# Tuning a nanobody against Csx3

The target, bacterial CRISPR-associated protein Csx3: MTVYQEVTINVNTLYAGETAKLSELDGYVLKAKELAGEGANVVLTGNGPIWLYLKIAHALHGKARKLVYKSPVTGEVLIFNHSPD

The starting nanobody: EVQLVESGGGVVQPGGSLRLSCAASGFTISSSFMYWYRQAAGIERELIASISSSGSASYVDSVKGRFTISRDNSENTMYLQMNSLRAEDTGLYYCARLGIEPVGPGSRKYVSEIYWGQGTLVTVSS

The predicted pose of the binder on its target:
């Protein structure tokens, strides 16, 4: 029986609640990849710029099993699932 | 429970040195991104240094060459060595941790969280 962790990354924790800076993007991506680990179901949520969400989603494609965007308005939106159940 | 306790603050003259400590419990510091922030009176908290889980250090320009972040994994403690202190370094210094936490005991669901210590006061005055 394969059991997957779910990791919710609130994207504004990557810059500790300050304004996200494009010059720090590589650092935010590295943090997101370390938080996600390997093969987890990842949920991205929180207030953050579109460019940060796009770059994180791209970077996690080779690490996460499944990626979902979540917001109070949309609920869960599937981004990708490498192992559909 | 995650706890961070800073110590080592004090009063020092310009040009002096201090070493701050951040004792961690409830997690292993080598598995997390760890930060030093400072806050001068009347302004928002600012990041000054970080150390990644792999041990890579990063600094803001205003402290490069003067401050050194390090850790002792056997003591689960992070340090900030502050040399060549200036009046503008005066403030409350916080350590912080970015990590993931289970939403409940035994849960496989985790959420990213920032944890803060209480701060230790550094005063640089002549």
């Amino acid at each position: 029986m394969t059991v997957y962790q779910e990791v919710t990354i609130n994207v504004n924790t990557l810059y500790a609640g300050e304004t996200a800076k494009l010059s720090e993007l590589d650092g935010y991506v590295l943090k997101a990849k370390e938080l996600a680990g390997e093969g987890a179901n990842v949920v991205l949520t929180g207030n953050g710029p579109i460019w940060l969400y796009l770059k994180i989603a791209h970077a996690l494609h080779g690490k996460a099993r499944k990626l979902v965007y979540k917001s109070p308005v949309t609920g869960e939106v599937l981004i990708f699932n490498h192992s559909p159940d | 429970e995650v706890q961070l306790v800073e110590s080592g603050g004090g009063v020092v003259q310009p040009g002096g040195s201090l070493r701050l400590s951040c004792a961690a419990s409830g997690f292993t510091i080598s598995s997390s991104f760890m930060y030093w922030y400072r806050q001068a009176a009347g302004i928002e908290r600012e990041l000054i240094a970080s150390i990644s889980s792999s041990g890579s250090a990063s600094y803001v320009d205003s402290v490069k060459g003067r401050f050194t972040i390090s850790r002792d994994n056997s003591e689960n403690t992070m340090y900030l060595q502050m040399n060549s202190l200036r009046a503008e370094d005066t403030g409350l210094y916080y350590c912080a941790r970015l990590g993931i936490e289970p939403v409940g005991p035994g849960s496989r669901k985790y959420v990213s969280e920032i944890y803060w210590g209480q701060g230790t006061l550094v005063t640089v005055s002549s």

The nanobody's CDR3 loop pairs with the target strand spanning Glu6 to Asn10. Nearby, target helices present Thr13, Lys31, Glu34 and Leu35, and a target loop begins at Ala16. Both chains are numbered sequentially, and residues belong to the binder unless assigned to the target. All structures and outcomes here are computed, not measured. Each variant is built on the best design so far, called the baseline.

## S56I/I100L

Ser56 in CDR2 has no lasting contact, while Ile100 in CDR3 rests against target Val7 and Leu35. Would S56I/I100L bind better or worse than the starting design?

Better, by prediction, so it becomes the baseline. Ile56 stays uninvolved and Leu100 keeps the same partners. Leucine may fit this hydrophobic patch more comfortably, though neither mutation is tested alone.

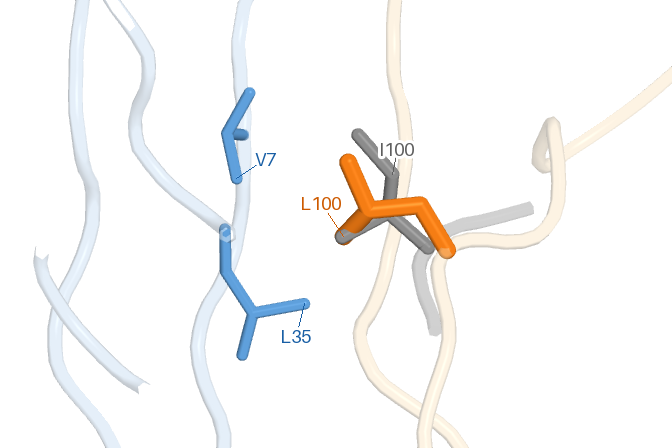
I100L, with the old side chain gray, the new one orange, and target Val7 and Leu35 blue. Here and below, any dashes link polar atoms that lie close in one sampled model; the discussion ignores those that don't recur across predictions.

## F33I

Phe33 in CDR1 lies against target Leu30, Lys31 and Glu34. Judge F33I: does binding drop?

No, predicted binding holds steady, and the baseline stands. Ile33 gives up target Leu30 but keeps the others, suggesting that a smaller hydrophobic group suffices.

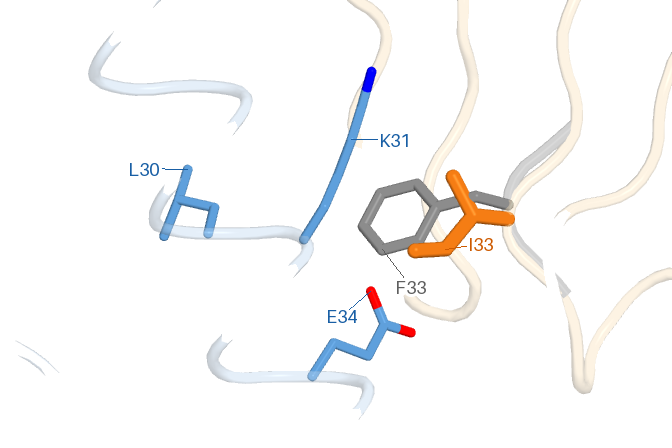
F33I beside target Leu30, Lys31 and Glu34.

## F33I/Y110L/E113V

Phe33 meets the helix carrying target Glu34. In CDR3, Tyr110 contacts target Gln5 and pairs its backbone with target Glu6 and Thr8, while Glu113 grazes target Thr13. Does F33I/Y110L/E113V hurt binding?

No, modelled binding is essentially unchanged, and the variant is set aside. Ile33 touches target Glu34 and Leu35, while Leu110 and Val113 preserve the old contacts. Backbone pairing apparently needs no tyrosine ring.

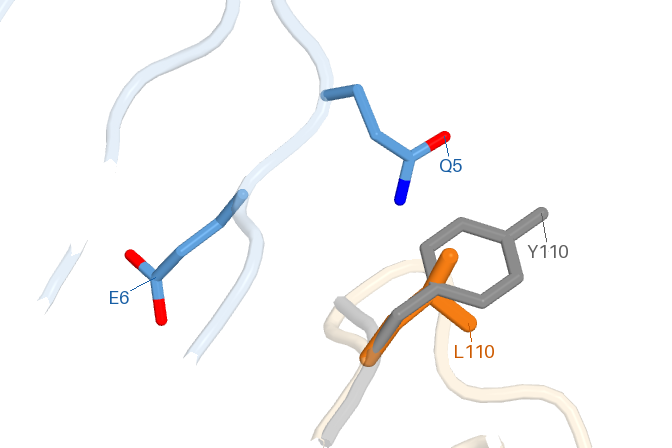
Y110L with target Gln5 and Glu6.

## F33I/Y35L/E113V

Phe33 and Tyr35 in CDR1 both lean on target Lys31, and Glu113 skims target Thr13. What verdict would you give F33I/Y35L/E113V?

Favourable; predicted binding goes up, and all three are kept. Ile33 contacts target Lys31 and Glu34, while Leu35 and Val113 only brush their partners. Hydrogen bonds appear from framework Glu44 to target Thr19 and from the Ser53 backbone to target Glu34. Smaller side chains may let the binder settle differently, but no single mutation can claim the gain.

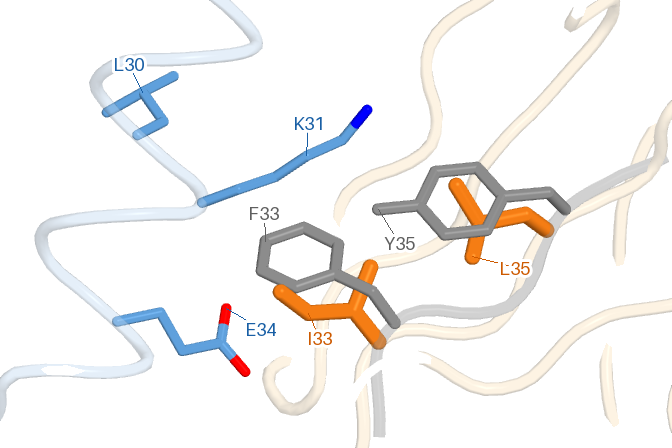
F33I/Y35L near target Leu30, Lys31 and Glu34.

## L98I/L100W/V113S

In CDR3, Leu98 touches target Thr13, Lys31 and Leu35, Leu100 covers target Val7 and Leu35, and Val113 grazes target Thr13. What does L98I/L100W/V113S do to engagement?

Far weaker engagement is predicted, so it is discarded. No reliable pose emerges. Tryptophan may overfill the hydrophobic patch, although the other mutations could contribute.

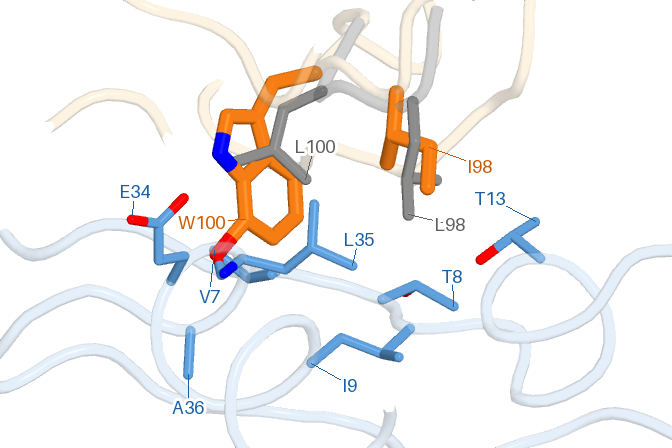
L98I/L100W among target Val7, Thr13 and Leu35.

## S32W

Ser32 in CDR1 just reaches target Glu34. True or false: relative to the baseline, S32W would favour binding.

False; it is predicted to disfavour binding, and serine stays. Trp32 finds no stable partner, so its bulk seemingly buys nothing. Glu46 gains a salt bridge to target Lys21, and the contacts leave the decline unexplained.

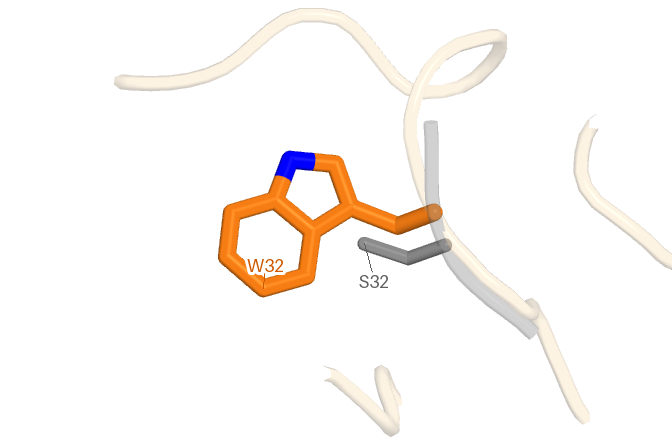
S32W, with no target residue near enough to draw.

## Y110L

Tyr110 lies against target Gln5, its backbone bonded to target Glu6 and Thr8. Would Y110L bind better or worse than the baseline?

Better, as modelled, and it is carried forward. Leu110 retains those contacts, the Arg108 backbone bond moves from target Glu6 to Gln5, and Trp116 reaches target Gly17. Leucine may let the paired strands adjust. The earlier combination containing it was neutral, so context probably matters.

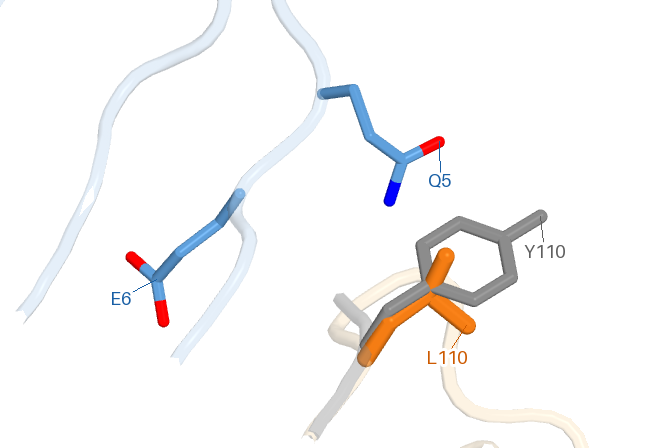
Y110L alongside target Gln5 and Glu6.

## S112H

Ser112 in CDR3 pairs its backbone with target Thr8 and hydrogen-bonds to target Thr13 and the backbone of target Asn10. Judge S112H: does binding drop?

Yes, predicted binding drops sharply, and serine is retained. The complex cannot be placed with confidence. Histidine is probably too large for a niche where a small hydroxyl satisfies nearby polar groups.

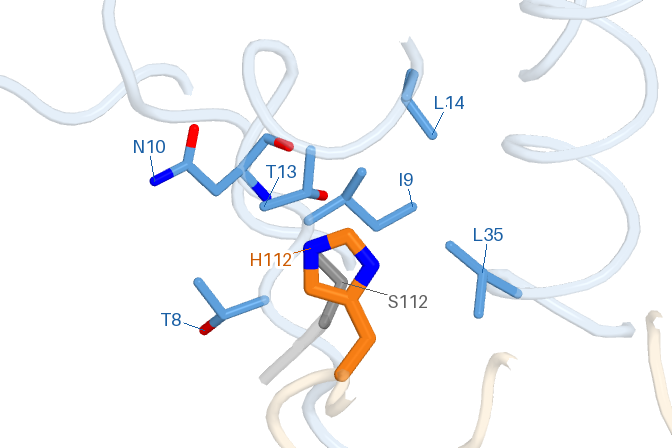
S112H amid target Thr8, Asn10 and Thr13.

## R108Y/L110F

Arg108 in CDR3 touches target Val3 and bonds through its backbone to target Gln5, which Leu110 also contacts. Does R108Y/L110F hurt binding?

Yes, it badly hurts predicted binding and is rejected. There is no dependable pose. Two rings may disturb the strand pairing, but position 110 has accommodated tyrosine, so a ring there is an incomplete explanation.

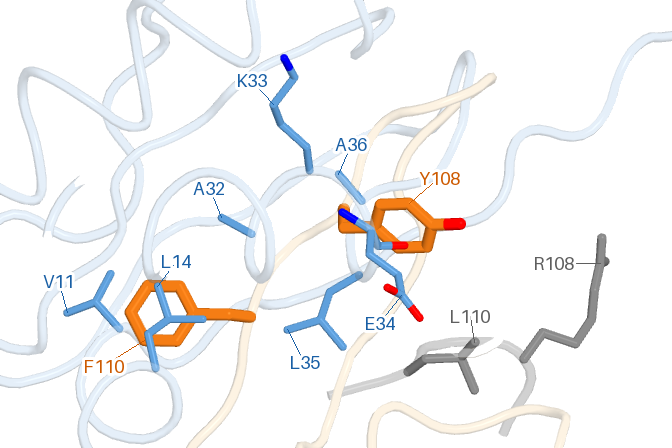
R108Y/L110F laid onto the baseline pose, with target Val11, Leu14 and Leu35.

## I114F

Ile114 in CDR3 sits against target Ala16. What verdict would you give I114F?

Neutral; computed binding is flat, and isoleucine remains. Phe114 adds contact with target Thr13. Target Glu18 gains a salt bridge to Arg45, but loses Tyr37 and Leu47 and approaches the like-charged Glu44. These changes plausibly cancel.

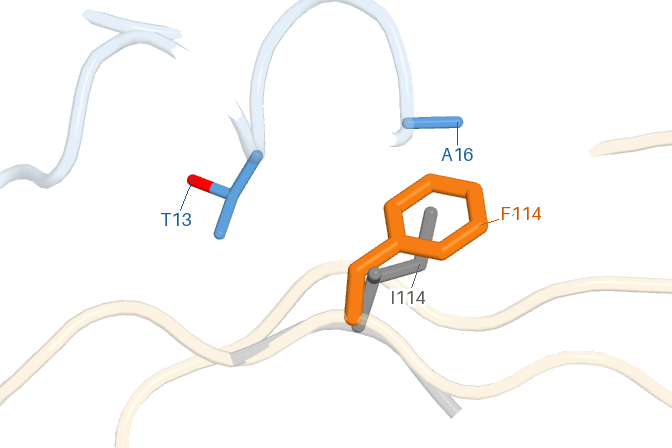
I114F with target Thr13 and Ala16.

## I33F

Ile33 rests on target Lys31 and Glu34. What consequence would you predict for I33F?

Probably weaker engagement, by the calculation, so Ile33 stays. Phe33 regains target Leu30, but Tyr37 and Glu44 lose hydrogen bonds to target Ala16 and Thr19, respectively. The two side chains tied earlier, suggesting that the ring becomes costly only alongside the mutations adopted since.

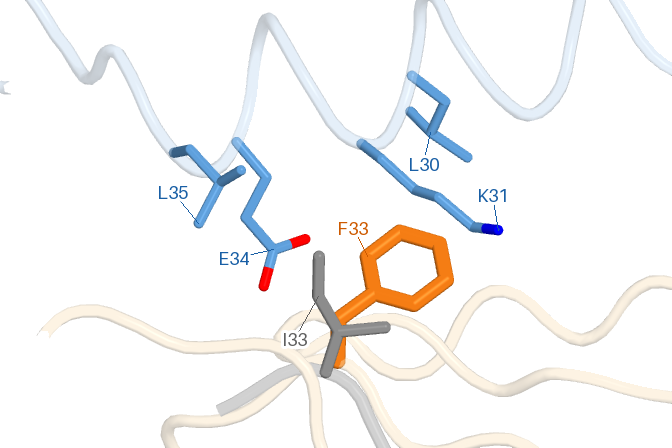
I33F against target Leu30, Lys31 and Glu34.

## S58N/R108P

Ser58 in CDR2 has no regular partner, and Arg108 engages target Val3 and Gln5. True or false: S58N/R108P would favour binding.

False; it is expected to disfavour binding and is dropped. Asn58 also lacks a partner. Pro108 keeps the backbone bond to target Gln5 but loses target Val3. That loss or proline's rigidity could be responsible, though S58N cannot be excluded.

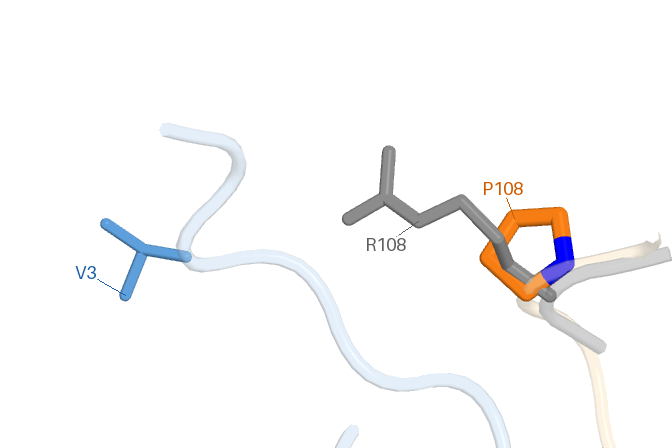
R108P near target Val3.

## I33A/K109N/S112Y

Ile33 contacts target Lys31 and Glu34, Lys109 in CDR3 lies along target Glu6, and Ser112 bonds to target Thr8, Asn10 and Thr13. Would I33A/K109N/S112Y bind better or worse?

Far worse, by prediction, leaving the baseline unchanged. No trustworthy pose results. Tyrosine may crowd position 112, as proposed for histidine, while the other mutations may remove packing.

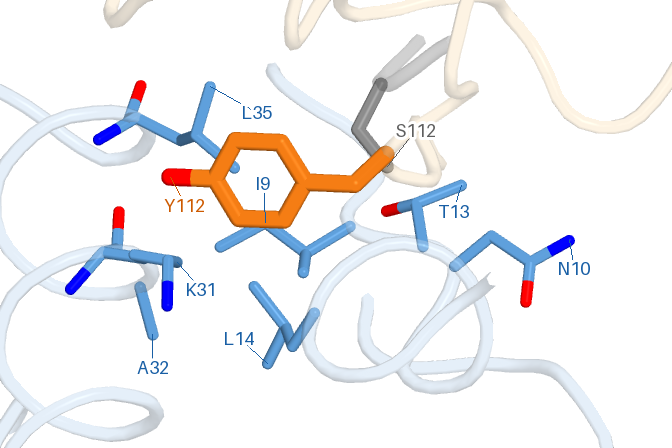
S112Y laid onto the baseline pose, with target Asn10, Thr13 and Leu35.

## S32D/S52Y/S112D

Ser32 and CDR2's Ser52 lightly touch target Glu34, while Ser112 links target Thr8, Asn10 and Thr13. Judge S32D/S52Y/S112D: does binding drop?

Yes, modelled binding falls steeply, and the serines stay. With the pose uncertain, causes are tentative: Asp112 may bury a charge, and Asp32 may repel target Glu34.

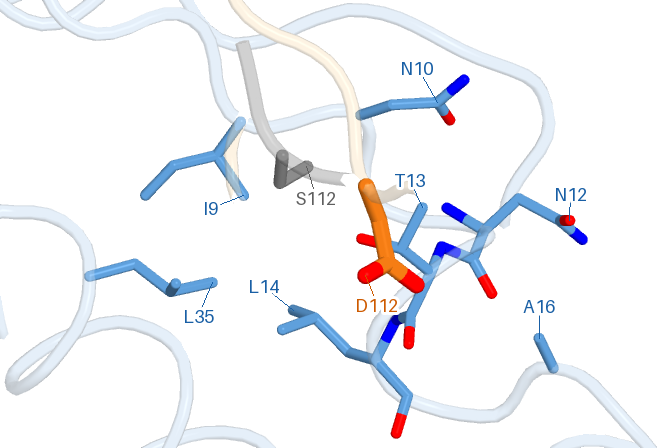
S112D laid onto the baseline pose, with target Ile9, Asn10 and Thr13.

## L35W/S53N/V111N

Binder Leu35 grazes target Lys31, Ser53 in CDR2 hydrogen-bonds to target Glu34, and Val111 in CDR3 covers target Thr8. Does L35W/S53N/V111N hurt binding?

Yes, predicted binding suffers greatly, and none is kept. Trp35 reaches target Ala16 and Lys31, but Asn53 touches target Glu34 without hydrogen bonds, Asn111 hardly meets target Thr8, and Glu44 loses contacts with the target loop. These losses probably outweigh the added packing.

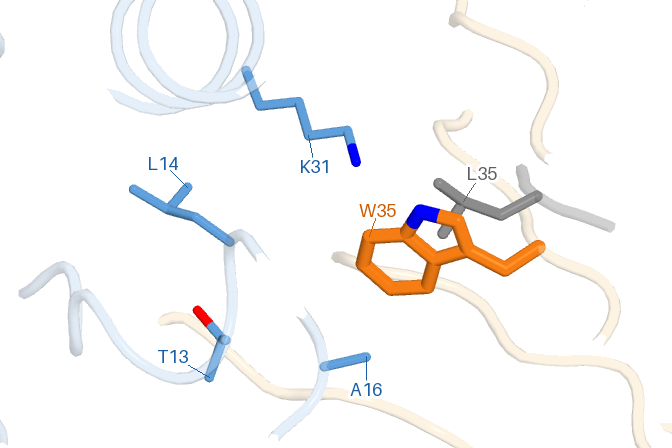
L35W beside target Ala16 and Lys31.

## K109S/L110R

Lys109 rests on target Glu6, and Leu110 touches target Gln5 while pairing with target Glu6 and Thr8. What consequence would you predict for K109S/L110R?

Much weaker engagement is expected, so the baseline holds. The pose shifts: Ser109 takes over the backbone pairing, Arg110 only brushes target Thr8, and Tyr37 loses the target loop. The strand appears to slip by one residue, pulling the framework out of position.

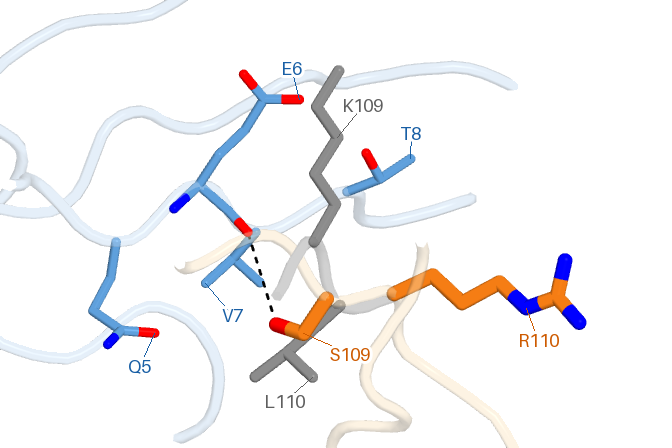
K109S/L110R along target Gln5, Glu6, Val7 and Thr8.

## The resulting design

The best design carries F33I/Y35L/S56I/I100L/Y110L/E113V. Its interface is confidently modelled, and it is predicted to bind far better than the start.

Its sequence: EVQLVESGGGVVQPGGSLRLSCAASGFTISSSIMLWYRQAAGIERELIASISSSGIASYVDSVKGRFTISRDNSENTMYLQMNSLRAEDTGLYYCARLGLEPVGPGSRKLVSVIYWGQGTLVTVSS

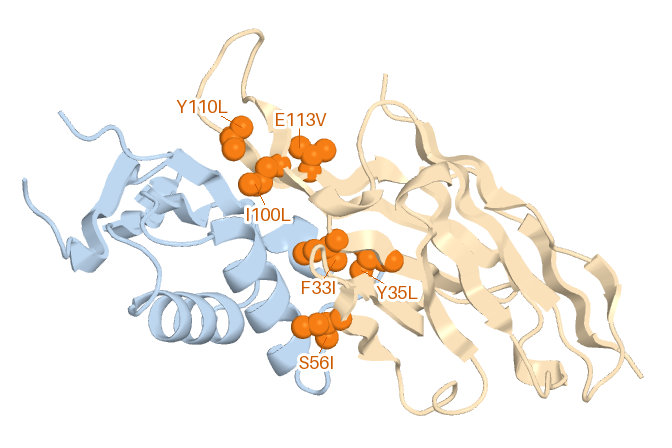
The final complex, with the target pale blue, the binder pale orange and mutated side chains as orange spheres.

## What Csx3 wants from a binder

The predictions favour a CDR3 strand held in register, with Leu110 and Ser112 supplying backbone bonds and Arg108, Lys109 and Val111 packing alongside. Position 112 appears to need serine's small hydroxyl. Leucines at 98 and 100 suit the hydrophobic surface around target Leu35.

Elsewhere, they favour the aliphatic pair Ile33 and Leu35 in CDR1, Ser53 bonding to target Glu34, and polar framework residues Tyr37 and Glu44 engaging the target loop from Ala16 to Thr19.

They argue against bulk at 112, tryptophan at 32 and restoring phenylalanine at 33. Aspartate at 112, tryptophan at 100, proline at 108 and arginine at 110 also look risky, though each appears only in combination with other mutations.